# A nanobody against a helical surface of Cas2

The surface covered by this nanobody lay mainly along helices of the CRISPR-associated protein Cas2 from Roseobacteraceae and extended into neighboring loops. It mixed charged side chains with aromatic rings and exposed backbone. All structures and binding effects described here were computed, and none was measured in a laboratory.

Target sequence: MALFSITYDLVAEKDYDRLTDRLKELDTVKVQLSHWLLSADNSTIEVKDHLAGYIDEDDKLMVIEFSKKPAFTKAFQGTNNWLSRFF

Starting nanobody: QVQLQESGGGLVQPGGSLRLSCAASGDISIFRVMGWYRQSPGKQRELVATISNKGSILHVYSVKGRFTISRENAKNAWYLQMNSLKPEDTGVYYCHAHRRRTPDSWGQGTQVTVSS

Backbone model:
Amino acid sequence: MALFSITYDLVAEKDYDRLTDRLKELDTVKVQLSHWLLSADNSTIEVKDHLAGYIDEDDKLMVIEFSKKPAFTKAFQGTNNWLSRFF
Amino acid sequence: QVQLQESGGGLVQPGGSLRLSCAASGDISIFRVMGWYRQSPGKQRELVATISNKGSILHVYSVKGRFTISRENAKNAWYLQMNSLKPEDTGVYYCHAHRRRTPDSWGQGTQVTVSS
Repeated sequence: MALFSITYDLVAEKDYDRLTDRLKELDTVKVQLSHWLLSADNSTIEVKDHLAGYIDEDDKLMVIEFSKKPAFTKAFQGTNNWLSRFF
Repeated sequence: QVQLQESGGGLVQPGGSLRLSCAASGDISIFRVMGWYRQSPGKQRELVATISNKGSILHVYSVKGRFTISRENAKNAWYLQMNSLKPEDTGVYYCHAHRRRTPDSWGQGTQVTVSS
């Protein structure tokens, strides 16, 4: 089981629901406007390839595996509860 | 629109195996992601496994090591090999595919029942 930070830049006027609905299907929490955390038993490349299927070629996506509790000033509601399951 | 049809469901004892097939009516190379979802009684439909157009595979934790997704582009099909089946795997299994700028494609579902 690994933890991932997922960030994206989608070109304006995109249907964000395609990507965000797919993120909601996984064990995730939205922590900022274009930043989610994910728990999965997969590699970074597997996570990236899955999500990349739902964005266009001019969109940007980054997936970073992390192992230490992230620090932040503010995050969306639910972030601390989600993180408490792993730290 | 490409149509999808599942086959291979059925009744099986715990510890048994089934192989699901998803047949597409057209060329599956157009799909960016192909996969399987399942819906158990009283629950929302959930992702089981996907294979991307690059061949990368994602399985949810509860099935990793037991289920294997694969595809055959030449046959316009992908598969879910399900081993070491448990009663909690019982549900309707749907094949699913995503391509750019169109609604996703879904099969009608095949029942899998794991019971002694």

Residues are numbered sequentially along each chain, without an antibody numbering scheme. Every change was made in the nanobody, and each mutant was compared with the reference, the best design up to that point.

## CDR2, CDR3 and the target's aspartates

The first mutant combined S56Q and T102K. Ser56 in CDR2 had hydrogen-bonded to target Asp49, while Thr102 in CDR3 had grazed target Arg18. The pair was predicted to bind much more weakly. No reliable binding arrangement emerged; glutamine may have been too long, or lysine repelled by the arginine.

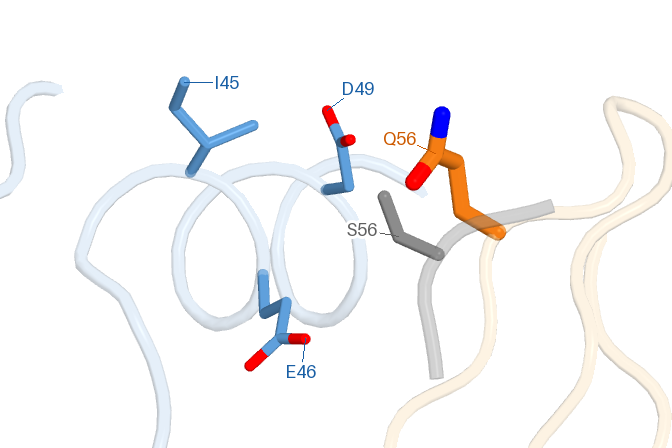
S56Q beside target Ile45, Glu46 and Asp49, with the old side chain gray, the new one orange and target residues blue. Here and below, any dashes link polar atoms that lie close in one sampled model; the description keeps to bonds found in a majority of the models.

S52Y and S56Y replaced both CDR2 serines resting on target Asp49. The calculation strongly disfavored this mutant. Its position on Cas2 was uncertain, plausibly because two aromatic rings could not fit where small side chains had been.

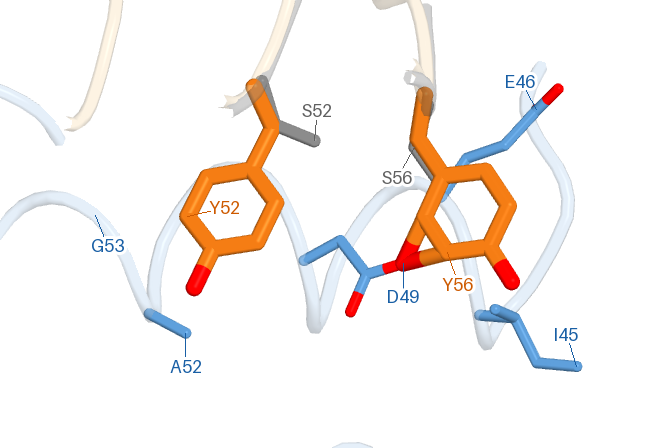
S52Y and S56Y near target Glu46, Asp49 and Gly53.

In CDR3, H98V was paired with R101N. His98 had lain against target Arg18 and Tyr54 and hydrogen-bonded to the Gly53 backbone; Arg101 had formed a salt bridge with target Asp56. Together they were expected to reduce affinity. Valine kept the packing, but both polar links disappeared, as did the bridge from nanobody Arg100 to Asp56. New hydrogen bonds elsewhere apparently did not compensate.

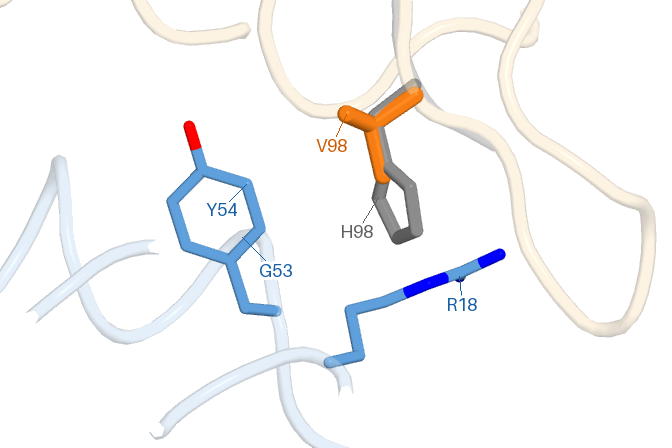
H98V with target Arg18, Gly53 and Tyr54.

R101K altered the same partner of target Asp56, while D104G removed a CDR3 side chain that brushed target Arg22. Much weaker binding was predicted. Lysine kept the positive charge but not the bridge, and glycine made no lasting contact. The lost bridge or a more flexible loop could have been responsible.

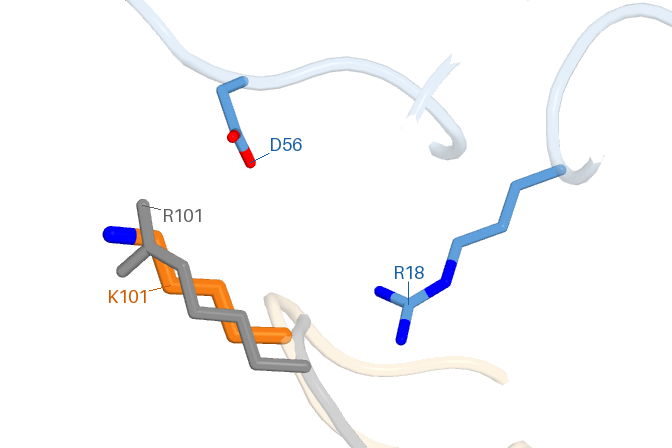
R101K near target Arg18 and Asp56.

The next mutant carried S52N, against target Asp49, and H96L, where CDR3 lightly met target Tyr54. It was strongly disfavored by the calculation. Asparagine hydrogen-bonded to the Asp49 backbone, and leucine had no stable target partner. These contacts did not explain so large an effect.

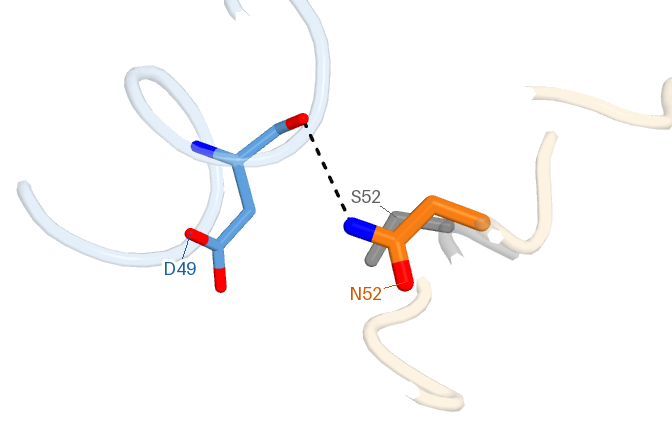
S52N beside target Asp49.

L58S shortened a CDR2 leucine lying against target Asn42 and His50, and R100E reversed a CDR3 charge paired with target Asp56 and Glu57. The combination was expected to reduce affinity sharply. The complex could not be modelled with confidence; lost hydrophobic contact and repulsion between acidic groups were both plausible causes.

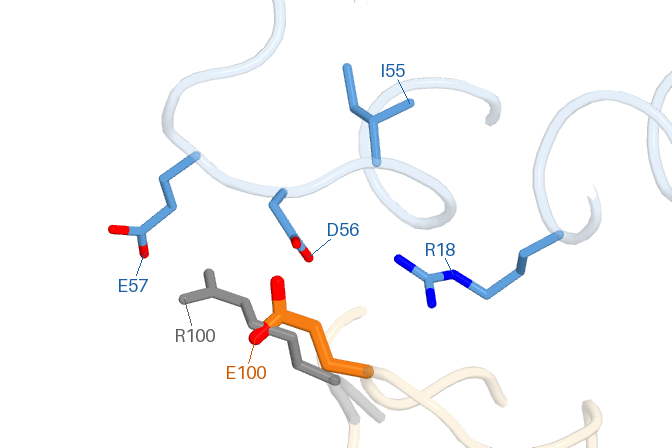
R100E near target Arg18, Asp56 and Glu57.

## Around target Tyr54 and Asp56

H59T and H96Y replaced histidines that made only glancing contact with target Asn42 and Tyr54, respectively. This mutant was predicted to bind more tightly and became the reference. Thr59 remained peripheral, while Tyr96 hydrogen-bonded to Tyr54, although framework Lys64 lost its salt bridge to target Asp41. Tyrosine's longer reach offered a likely explanation, but neither change was tested alone.

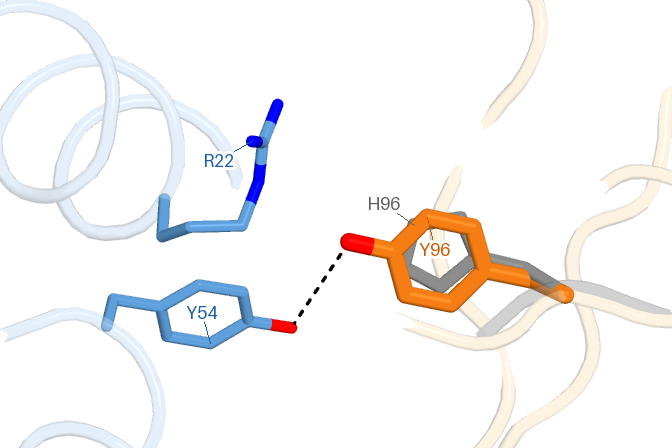
H96Y with target Arg22 and Tyr54.

R100H alone replaced the arginine bridging to target Asp56 and Glu57. Predicted affinity was essentially unchanged, and the reference was kept. Histidine lay against Asp56 and hydrogen-bonded to it, suggesting that those salt bridges were dispensable.

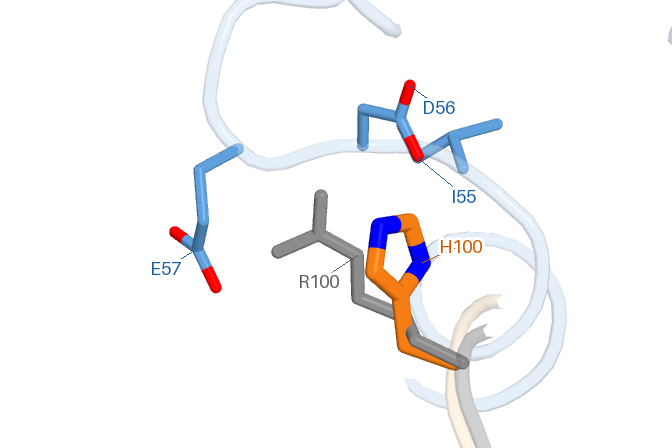
R100H beside target Asp56 and Glu57.

Y96H reverted the new partner of target Tyr54, and H98F replaced the histidine touching target Arg18, Tyr54 and the Gly53 backbone. The calculation disfavored the pair. Phenylalanine packed against all three, but neither position retained its hydrogen bond, which may have accounted for the decline.

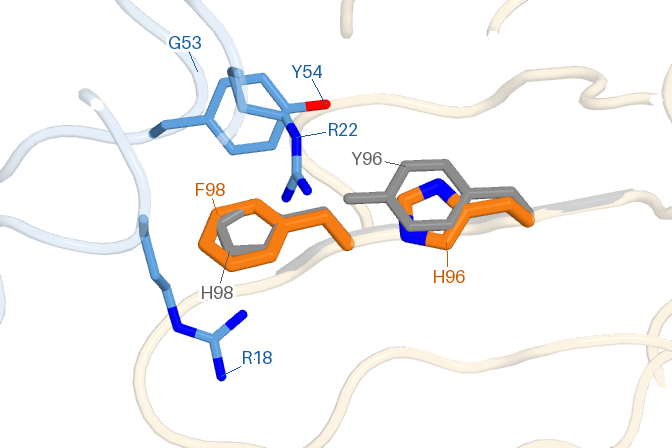
Y96H and H98F with target Arg18, Arg22, Gly53 and Tyr54.

## The helix from target Ile45 to Tyr54

T50A and S56G removed two CDR2 hydroxyls, hydrogen-bonded to target His50 and Asp49, respectively. A large reduction in affinity was expected. Both replacements made only faint contact, and nanobody His98 lost its backbone hydrogen bond. Small size alone apparently did not suffice here.

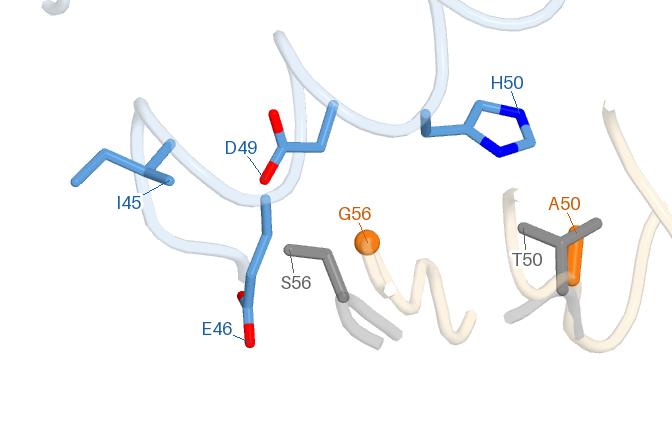
T50A and S56G along target Glu46, Asp49 and His50.

S56R, made alone, replaced the serine nestled against target Glu46 and Asp49. The mutant was predicted to bind far more weakly. Arginine formed a salt bridge with Asp49 and reached target Ile45, but nanobody Ser52 lost its packing and Tyr96 its hydrogen bond. The long side chain probably disturbed the fit despite its complementary charge.

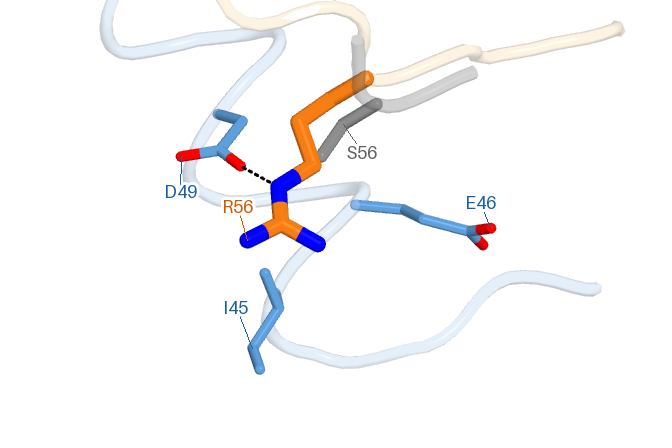
S56R with target Ile45, Glu46 and Asp49.

L58N and H98T placed smaller polar groups where leucine had met target His50 and histidine had met target Arg18, Gly53 and Tyr54. The calculation strongly disfavored them. With no dependable model of the complex, reduced packing at both sites was only a possible explanation.

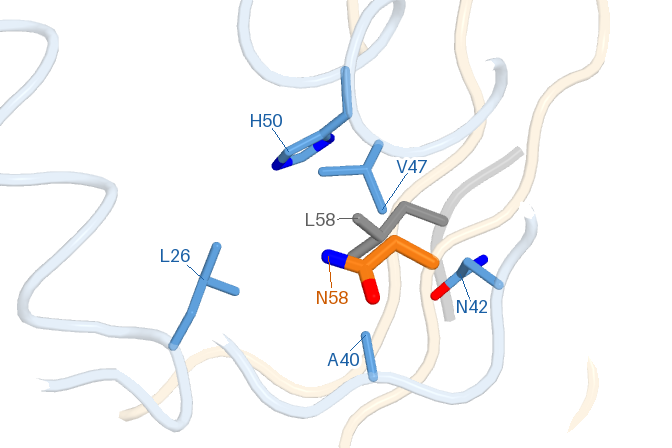
L58N among target Leu26, Ala40, Asn42, Val47 and His50.

V33P changed the CDR1 valine covering target Gly53 and Tyr54. It was expected to reduce affinity greatly. Proline retained only the Tyr54 contact. Because glycine leaves a helix surface open to close packing, uncovering it may have been costly; proline may also have strained the nanobody backbone.

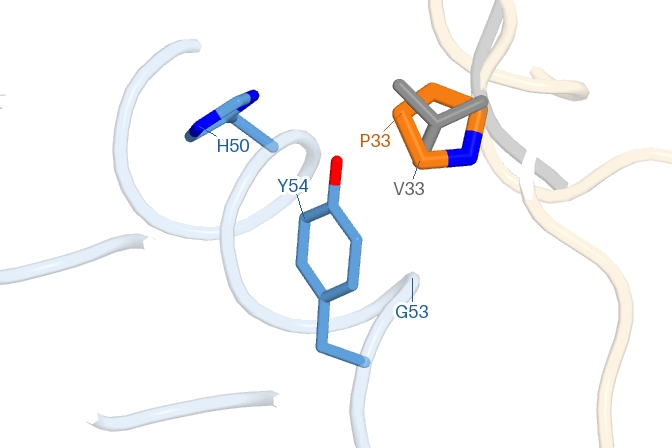
V33P near target His50, Gly53 and Tyr54.

T50I replaced the threonine hydrogen-bonded to target His50, and R101L an arginine that, in this reference, only skimmed target Asp56. Binding was predicted to be much weaker. Isoleucine still touched His50 but could not hydrogen-bond, and leucine made no steady contact. As with T50A, the missing hydroxyl was a plausible but unisolated cause.

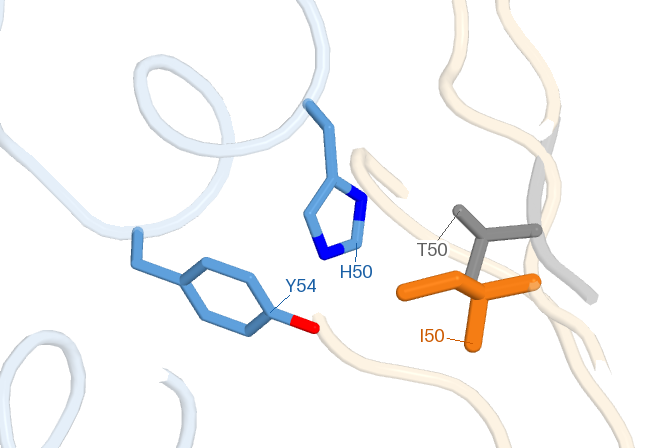
T50I beside target His50 and Tyr54.

V33Q put a polar group over target Gly53 and Tyr54, while T59H restored histidine at the fringe near target Asn42. This mutant was heavily disfavored by the calculation. Glutamine hydrogen-bonded to the backbone of target Asp49 and His50 but, like proline, lost the Gly53 contact, which may have mattered more. His59 remained marginal.

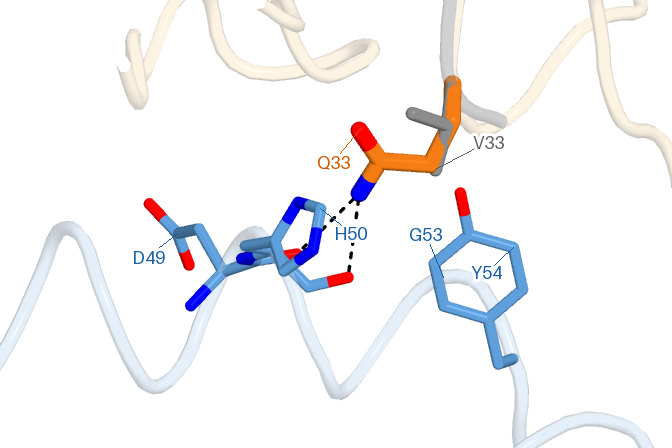
V33Q with target Asp49, His50, Gly53 and Tyr54.

## The center and flanks of the site

I57T changed a CDR2 residue loosely adjoining target Asn42 and Glu46, and R100G removed the arginine paired with target Asp56 and Glu57. The pair was expected to enhance affinity and was carried forward as the reference. Thr57 stayed peripheral, Gly100 brushed target Arg18, and nanobody Arg32 and Arg101 now lay near that like charge. The contacts did not explain the gain, though glycine might have let CDR3 relax.

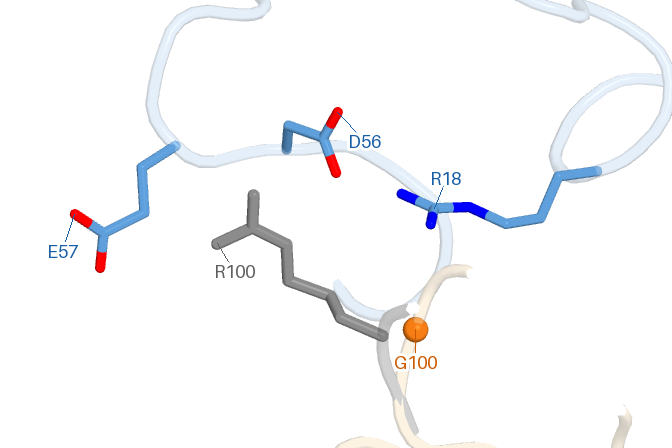
R100G near target Arg18, Asp56 and Glu57.

V33K and S56Y enlarged the side chains facing target Gly53 and Tyr54 at one site and Asp49 at the other. Far weaker binding was predicted. No trustworthy placement was found, consistent with crowding along the helix.

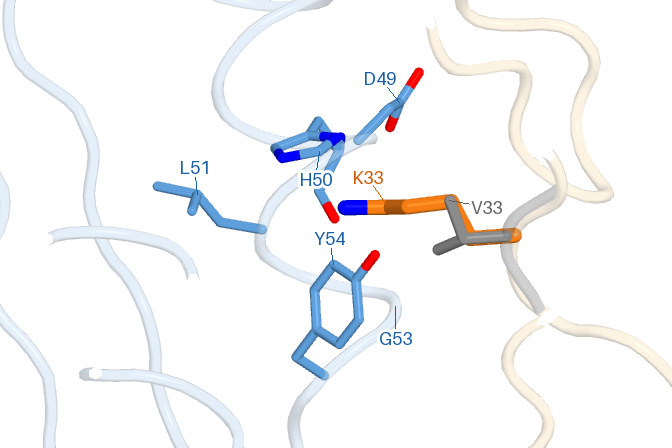
V33K, laid onto the earlier design's pose, near target Asp49, His50, Gly53 and Tyr54.

V33I extended the valine over target Gly53 and Tyr54, while K54P removed a CDR2 positive charge near target Lys48. The calculation showed no clear preference, so the reference stood. Isoleucine kept both contacts and added target His50; proline grazed target Asp49. A branched hydrophobic residue thus appeared acceptable at position 33, although the two effects could have offset each other.

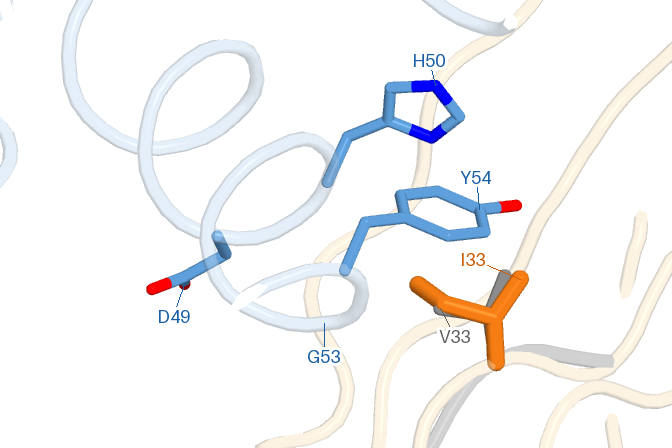
V33I with target His50, Gly53 and Tyr54.

L58F alone replaced the leucine against target Asn42 and His50. The mutant was predicted to bind more tightly and became the reference. Phenylalanine kept those contacts and reached target Leu26, Ala40 and Val47. Filling this largely hydrophobic pocket evidently outweighed the loss of nanobody His98's hydrogen bond to the target's Gly53 backbone.

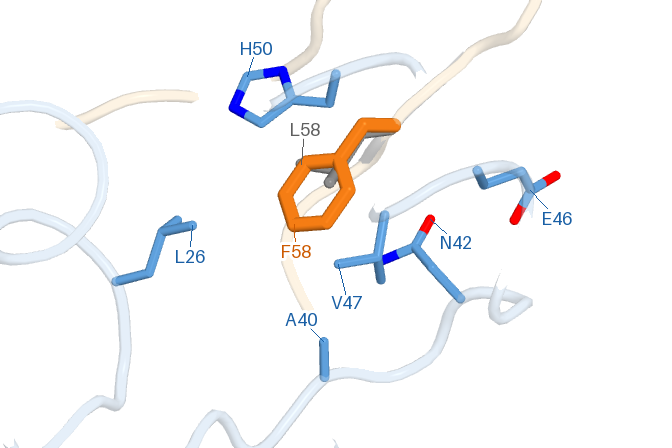
L58F among target Leu26, Ala40, Asn42, Val47 and His50.

## What the Cas2 surface favored

The best design carried I57T, L58F, H59T, H96Y and R100G. It had a confidently modelled interface and was predicted to bind much more tightly than the starting nanobody.

Final nanobody: QVQLQESGGGLVQPGGSLRLSCAASGDISIFRVMGWYRQSPGKQRELVATISNKGSTFTVYSVKGRFTISRENAKNAWYLQMNSLKPEDTGVYYCYAHRGRTPDSWGQGTQVTVSS

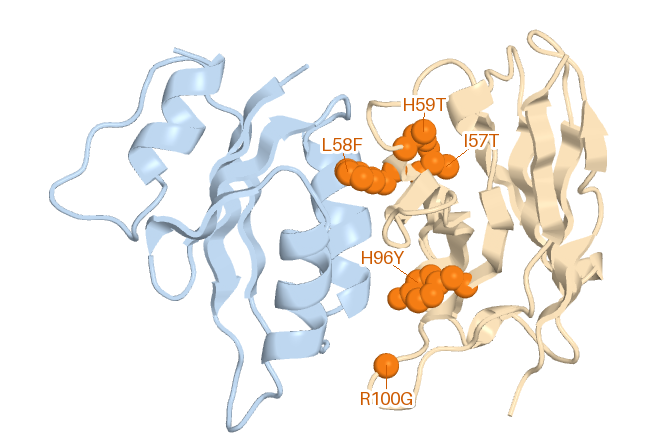
The final complex, with Cas2 pale blue, the nanobody pale orange and side chains that differ from the start shown as orange spheres.

The predictions favored a close fit to the target helix bearing Asp49, His50, Gly53 and Tyr54. On the nanobody, this meant serines at 52 and 56 beside Asp49, threonine at 50 for His50, and valine or isoleucine at 33 over Gly53. Phenylalanine at 58 suited the adjoining pocket, while Tyr96 and His98 engaged Tyr54. Nanobody Arg101 paired with target Asp56, and framework Tyr37 and Lys64 kept hydrogen bonds on the flanks, but position 100 needed no positive charge.

The calculations argued against long side chains at 56, proline at 33 and, less directly, long polar residues at 33, small polar residues at 58 or loss of the hydroxyl at 50. Only S56R, V33P, R100H and L58F were tested singly, so the other preferences remained tentative. Across the series, a new salt bridge or hydrogen bond was no guarantee of higher predicted affinity, and preserving the close fit appeared to matter more.